Substitutions in a nanobody designed against a CENP-V/GFA domain protein

The target, a CENP-V/GFA domain-containing protein from Dothideomycetes, is modelled with this sequence: MSTYKGVCHCKHHQWEVTLNDEQSKHILCHCDTCKILGGGAFTMNQIIPKSALKITQGGEPSKYTYKGDSGNSVDCYYCPHCTTHIYHHQQVMGPDTIILRTSLLPEGRKNFDVGAEIYGKDKMKWEKEVAHTFDVLPPQ

The starting binder is a nanobody with this sequence: QLQLVESGGGLVQAGGSMRLSCAASRNIRTYDMGWHRQAPGKQRELVAKIEYRKIKYADSVKGRFTISRDNTKNTVYLQMNSLKVEDTAVYYCAALNPVPLIYYWGQGTQVTVSS

Structure prediction before any mutation:
């Protein structure tokens, strides 16, 4: 288990996350929503228990909610001062699971390997495969 | 549910060789596959694993053990050469689903190395 610090661009929000070795990896999501919300070719994430995340400064982030095709909500948590997206919560994953943006951890940007790529059907043609790639999600 | 069944364990003399096999109940191409072991009174430890285009070994077995996979047979192997008494343990096949992180374990196979 290792504890990593995270900070938004303006430094108003700060947090810590505690991850085991397998969780200390990026999951790349190539879906169109991630491109739109993130402004890049993919987002860099990890699926973790909510209890693994501790906001240490800035209090509760602001929330933007949208509904997926199934009608289930997705709550995106971000800093309202600099728009940094910190994590999101999907209703379909239950109340105790969140998806953290691992690119916001300085150690993550520097040292995390990629553990998987999801929504590979939406990868741009110039992108190379860097990990196990699933067209949407792996089978359960 | 992914199921894993190990075979090939048993008694072997020090300096000998043994090959373990792990049969999976479904396609394993996208799983990280590995072998772990647990000696009496010790914690389970990684022996070898195959990730995406990477193979990793514990330092204690590097150069003596070789992990391989045959995706057409849904099988993972551990070739163990130059066996030592300290290699005595129960060996477990493991599969890791990377999203979400879920481990699947076999029941284990005993390897006993006698001097």

Both chains are numbered sequentially, without an antibody numbering scheme. The site includes the target's helical E22 and Q23, the hydrophobic strand residues I27, A116 and I118, and loops bearing K25, D113 and residues from E129 onward. The binder's CDR3 loop covers the helix and the hydrophobic surface, while CDR1 and CDR2 mainly meet the target's loops. All structures and outcomes described here come from computation, and none has been checked by experiment. Each step makes a substitution in the parent, the best binder so far, and is compared with it.

The first step, V to P at position 99 in CDR3, is disfavored by the calculation. Valine rests against the target's I27, I118 and P138. Proline keeps P138 and reaches A116 but leaves both isoleucines, and the binder's neighboring P98 loses the target's A116 and F134. Consecutive prolines probably constrain the loop in a shape that fits this surface less well.

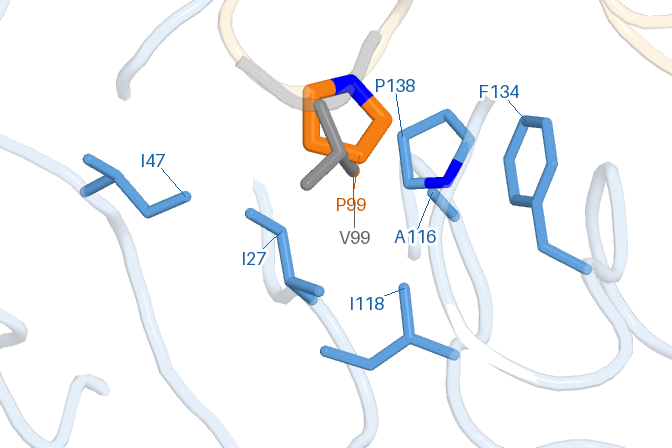
V to P at position 99, with the old side chain in gray, the new one in orange, and target residues including I27, A116, I118 and P138 in blue. Only one of the repeated predictions is pictured each time, with dashes for its possible hydrogen bonds; some don't hold up in repeat predictions, and the text doesn't count them.

K to G at position 54 in CDR2 is predicted to be neutral. The salt bridge to the target's D113 disappears, and glycine makes no lasting contact in its place. The ion pair seems to contribute little, as is common where water competes for the charges. The parent keeps lysine.

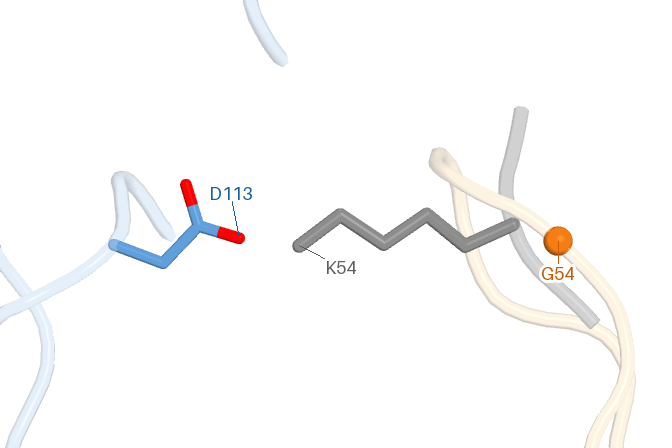
K to G at position 54, beside the target's D113.

With L to N at position 101 in CDR3, computed binding is essentially unchanged. Leucine lies against the target's E22 and Q23, whereas asparagine keeps E22 and hydrogen bonds to Q46. The polar contact may offset the lost packing, and leucine stays.

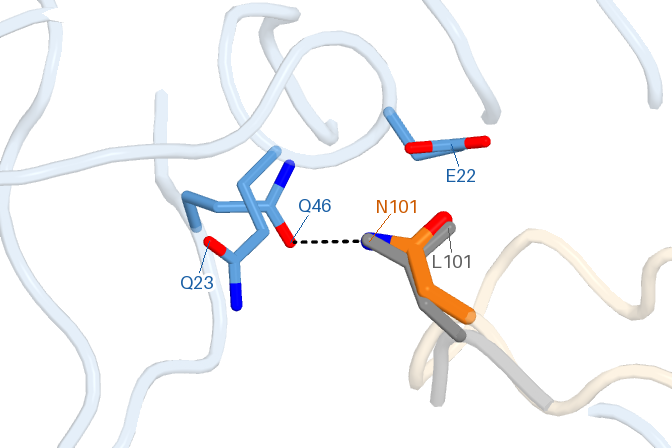
L to N at position 101, with the target's E22, Q23 and Q46.

The calculation is indifferent to T to L at position 30 in CDR1. Threonine touches the target's F134, and leucine extends to H132 as well. The added coverage brings no evident gain, so the starting design remains the parent.

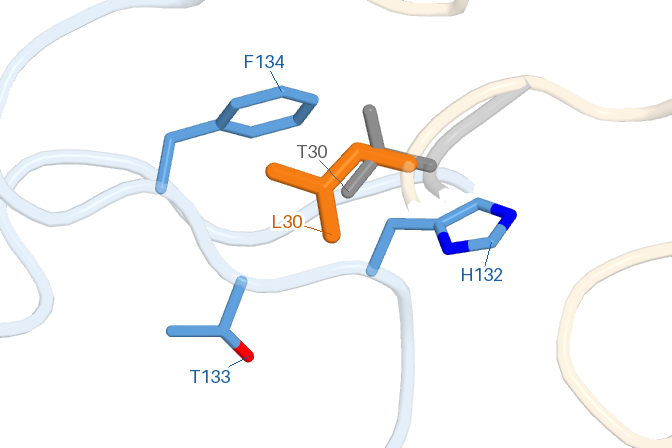
T to L at position 30, near the target's H132, T133 and F134.

N to Q at position 97 in CDR3 is predicted to be beneficial. Either amide only grazes the target's P138 and P139, and the new contacts arise beside it: the binder's P98 gains the target's H132, and its V99 gains A116 and F134. The extra methylene may therefore act indirectly, by letting the loop settle more closely. This variant becomes the parent.

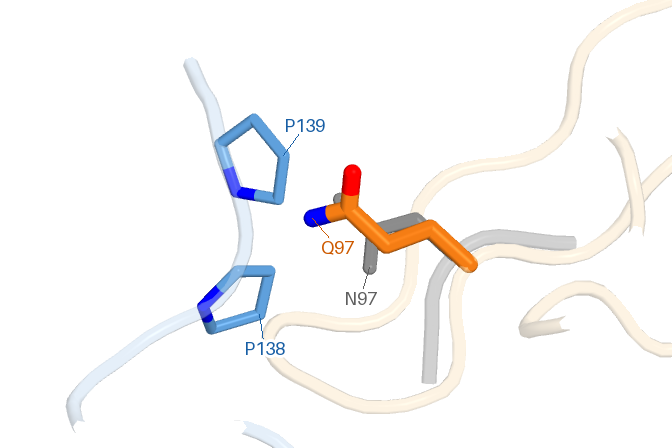
N to Q at position 97, with the target's P138 and P139.

Y to F at position 31 in CDR1 leaves computed binding about level. Both rings make only marginal contact with the target's H132, which suggests that the hydroxyl has little role. Tyrosine is retained.

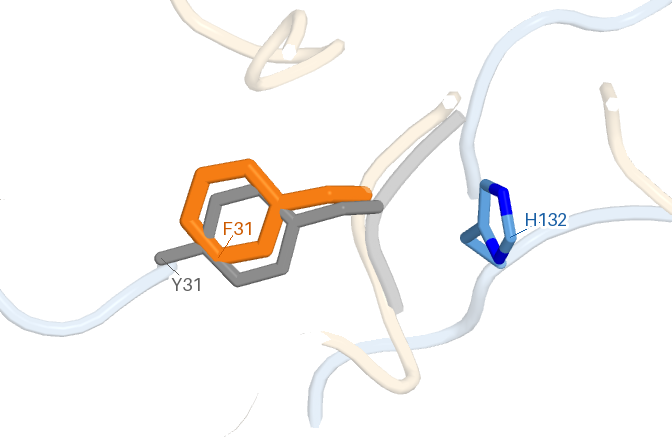
Y to F at position 31, beside the target's H132.

Q to L at position 97 is predicted to be neutral. Leucine settles against the target's F134 and P138, where glutamine only skimmed the surface, yet this direct packing adds no clear benefit. An amide appears unnecessary here, although the parent keeps glutamine.

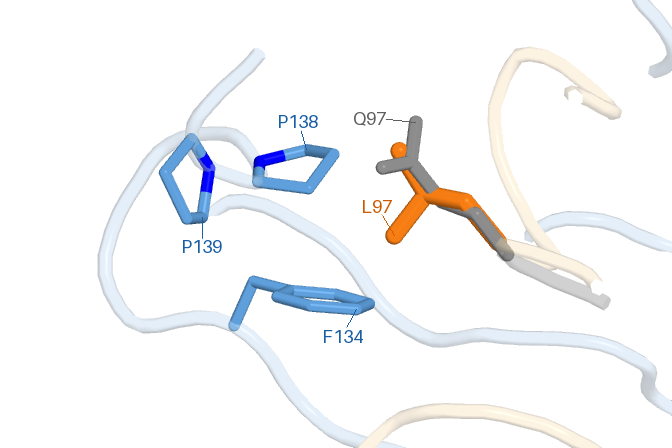
Q to L at position 97, with the target's F134, P138 and P139.

For L to Q at position 101, computed binding goes down. Glutamine preserves the contacts with the target's E22 and Q23 and adds a hydrogen bond to the E22 backbone, but the binder's E51 now lies close to that same acidic residue. Repulsion may outweigh the new bond. Polarity alone is an unlikely cause, since asparagine was tolerated.

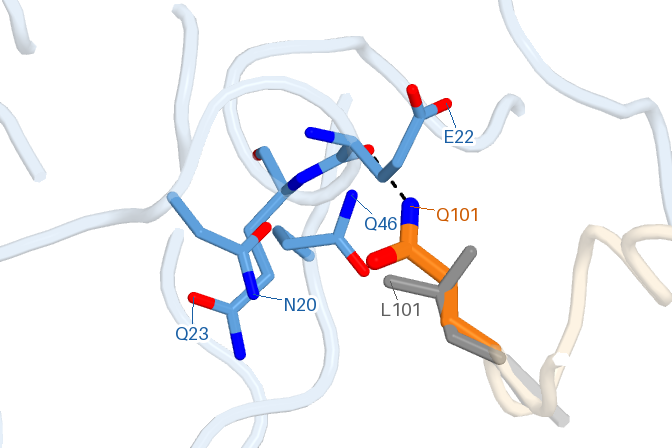
L to Q at position 101, among the target's N20, E22, Q23 and Q46.

T to G at position 30 is favored by the calculation and is carried forward. Glycine gives up threonine's packing against the target's F134 and scarcely reaches either F134 or H132. Meanwhile, a backbone hydrogen bond forms between the binder's Y52 and the target's H132. Replacing threonine may allow CDR1 and CDR2 to align better with this target loop.

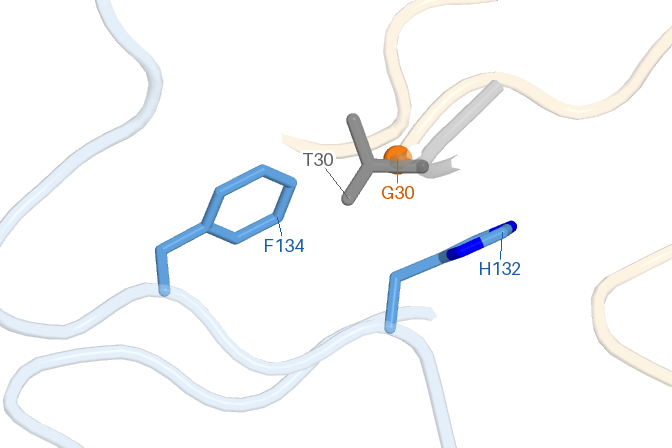
T to G at position 30, with the target's H132 and F134.

With P to F at position 100 in CDR3, computed binding goes up. Proline hardly reaches the target's I47, whereas the phenyl ring lies against I47, P138 and Q140. The binder's Y31 also gains a backbone hydrogen bond to the target's H132, and its Q97 meets P138, although its V99 loses I27 and A116. The larger ring plausibly covers surface that proline left open, and a freer backbone may contribute. F100 joins Q97 and G30 in the parent.

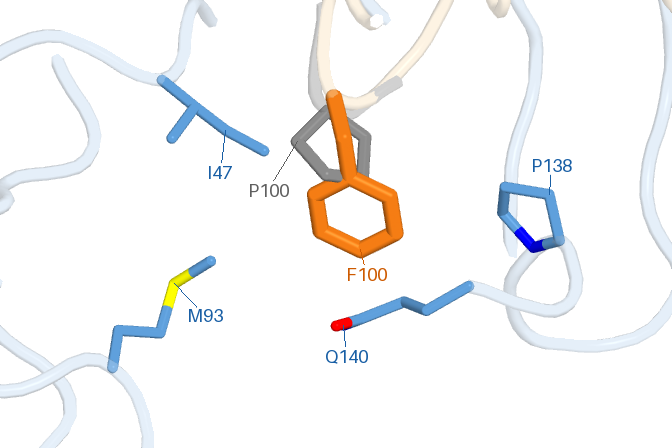
P to F at position 100, with the target's I47, M93, P138 and Q140.

Y to M at position 52 in CDR2 is predicted to be strongly deleterious. Tyrosine lies along the target's E129, V130, A131 and H132, with hydrogen bonds at both ends of that stretch. Methionine retains only A131, and the binder's Y31, D32 and P98 all lose their contacts with H132. New interactions elsewhere, including a salt bridge from the binder's D32 to the target's K25, do not compensate. The rigid, hydrogen-bonding phenol seems to organize this whole side of the interface.

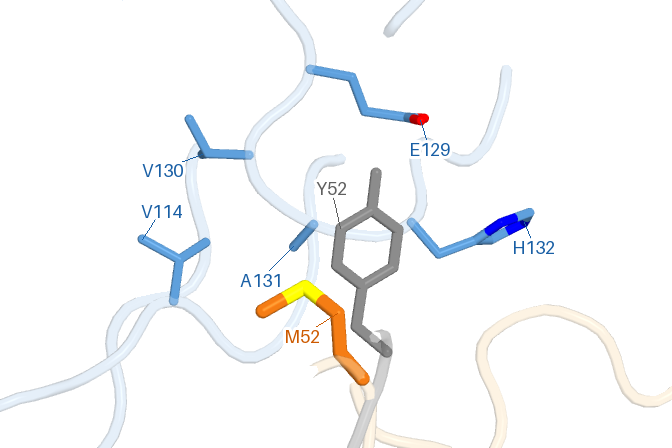
Y to M at position 52, along the target's E129, V130, A131 and H132.

V to E at position 99 is strongly disfavored by the calculation. The parent's valine sits among the target's I118, F134 and P138. The variant cannot be placed reliably on the target, so its contacts are unknown, but burying a carboxylate among these nonpolar groups would probably be costly.

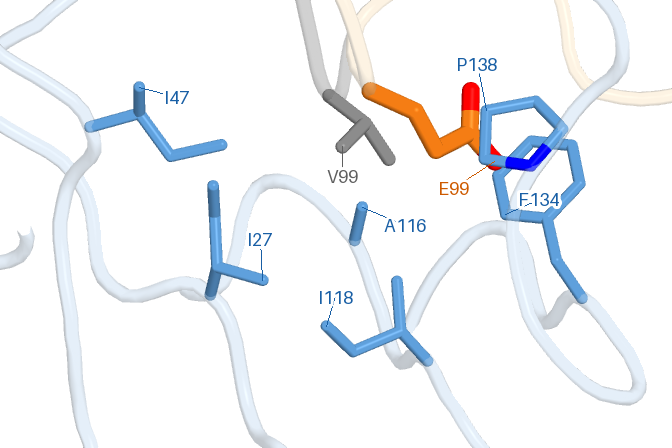
V to E at position 99, superimposed on the parent's pose, with target residues including I118, F134 and P138.

K to R at position 54 has no appreciable effect on computed binding. Arginine keeps the salt bridge to the target's D113, lies against that residue and hydrogen bonds to the V114 backbone. As glycine was also neutral, contacts here seem to matter little, and lysine stays.

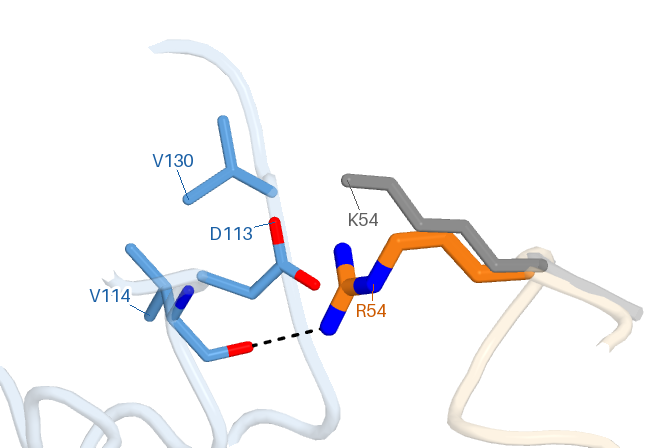
K to R at position 54, with the target's D113, V114 and V130.

G to S at position 30 is predicted to be neutral and is not adopted. Serine restores contact with the target's F134, while the backbone hydrogen bond between the binder's Y31 and the target's H132 is lost. These changes may roughly cancel.

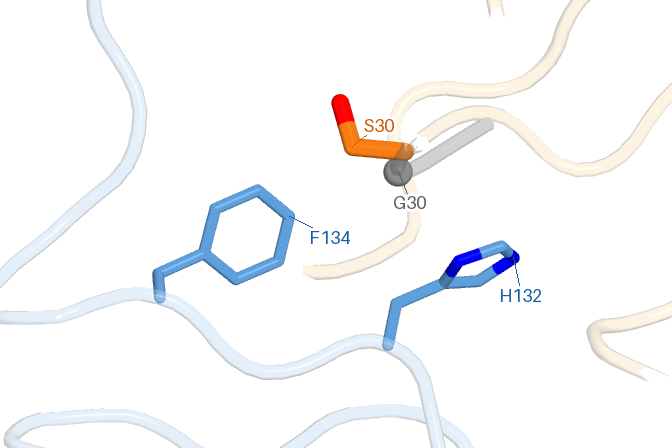
G to S at position 30, near the target's H132 and F134.

E to Y at position 51 in CDR2 is predicted to be deleterious. Glutamate forms a salt bridge with the target's K25, which tyrosine merely brushes. The binder's D32 pairs with K25 instead, and its hydrogen bond to the target's H132 disappears, along with the backbone bonds there from Y31 and Y52. The binder's F100 gains the target's M93 and L137, which is not enough. By satisfying K25, glutamate may help keep the neighboring residues directed toward H132.

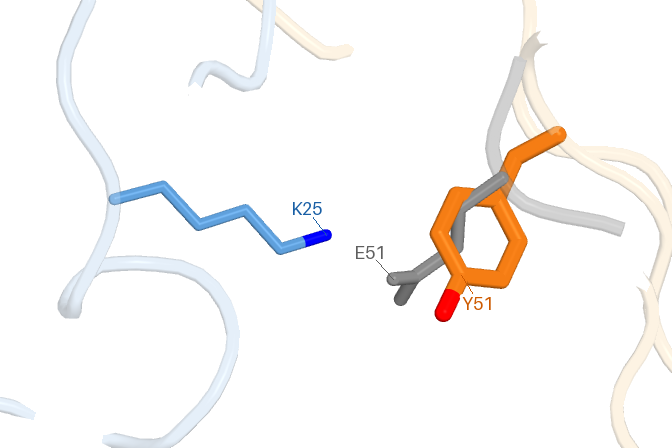
E to Y at position 51, beside the target's K25.

After G to H at position 30, computed binding holds steady. Like serine, histidine meets the target's F134 while the binder's Y31 loses its backbone bond to H132. Small size therefore cannot by itself explain glycine's earlier advantage over threonine. The parent keeps glycine.

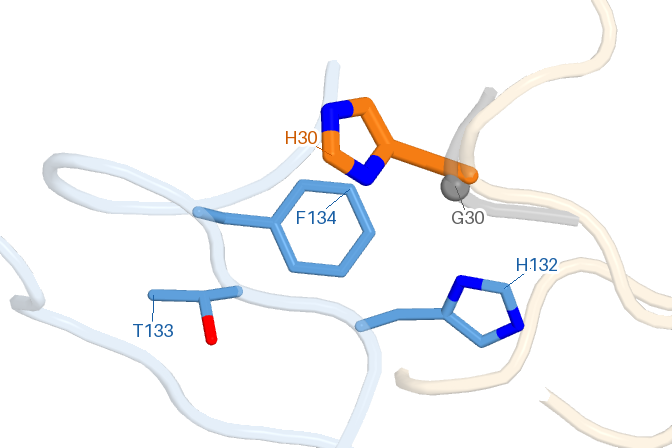
G to H at position 30, with the target's H132, T133 and F134.

F to Y at position 100 is neither favored nor disfavored by the calculation. Both rings contact the target's I47, P138 and Q140, suggesting that the aromatic surface matters and the hydroxyl is simply accommodated. Phenylalanine is retained.

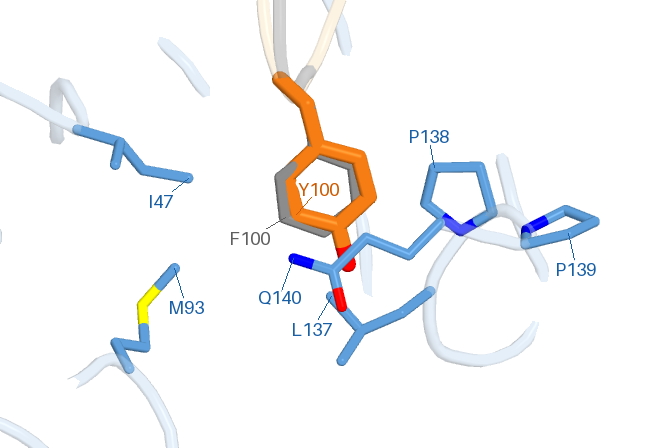
F to Y at position 100, with target residues including I47, P138 and Q140.

With P to L at position 98 in CDR3, computed binding goes down sharply. Proline fits against the target's A116, H132 and F134, while leucine touches only G115. The binder's Y52 loses its backbone bond to the target's H132, and its Y103 loses a hydrogen bond to E22, although its K49 gains a salt bridge there. Proline's compact ring probably provides both a close fit and a loop shape that leucine cannot reproduce.

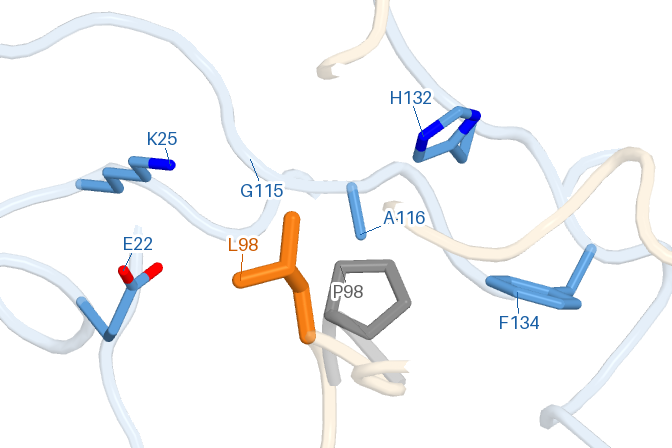
P to L at position 98, with target residues including G115, A116, H132 and F134.

The best design overall combines T to G at position 30, N to Q at position 97 and P to F at position 100. It is strongly favored over the starting design by the calculation, and its interface is modelled with confidence.

Its sequence is: QLQLVESGGGLVQAGGSMRLSCAASRNIRGYDMGWHRQAPGKQRELVAKIEYRKIKYADSVKGRFTISRDNTKNTVYLQMNSLKVEDTAVYYCAALQPVFLIYYWGQGTQVTVSS

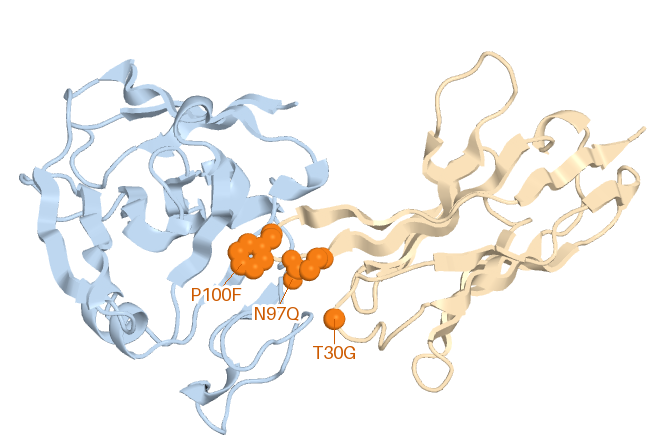
The final complex, with the target in pale blue, the binder in pale orange, and side chains that differ from the start as orange spheres.

Against this target, the predictions favor a closely fitting, nonpolar run of CDR3 residues. Proline at position 98 meets the target's A116, H132 and F134, valine at 99 meets I118, F134 and P138, and phenylalanine or tyrosine at 100 covers I47, P138 and Q140. Beside them, glutamine or leucine suits position 97, and leucine or asparagine suits 101. In CDR2, the predictions favor tyrosine at 52 along the target's E129 to H132 loop, and glutamate at 51 opposite K25. Position 54 is permissive, position 31 accepts tyrosine or phenylalanine, and position 30 does about equally well with glycine, serine or histidine.

The substitutions most strongly disfavored are glutamate at 99, leucine at 98 and methionine at 52, followed by proline at 99, tyrosine at 51 and glutamine at 101. Added contacts alone often leave computed binding unchanged. The predictions favor designs that cover the target's hydrophobic surface while keeping the binder's Y52 seated and hydrogen bonded along the loop around the target's H132.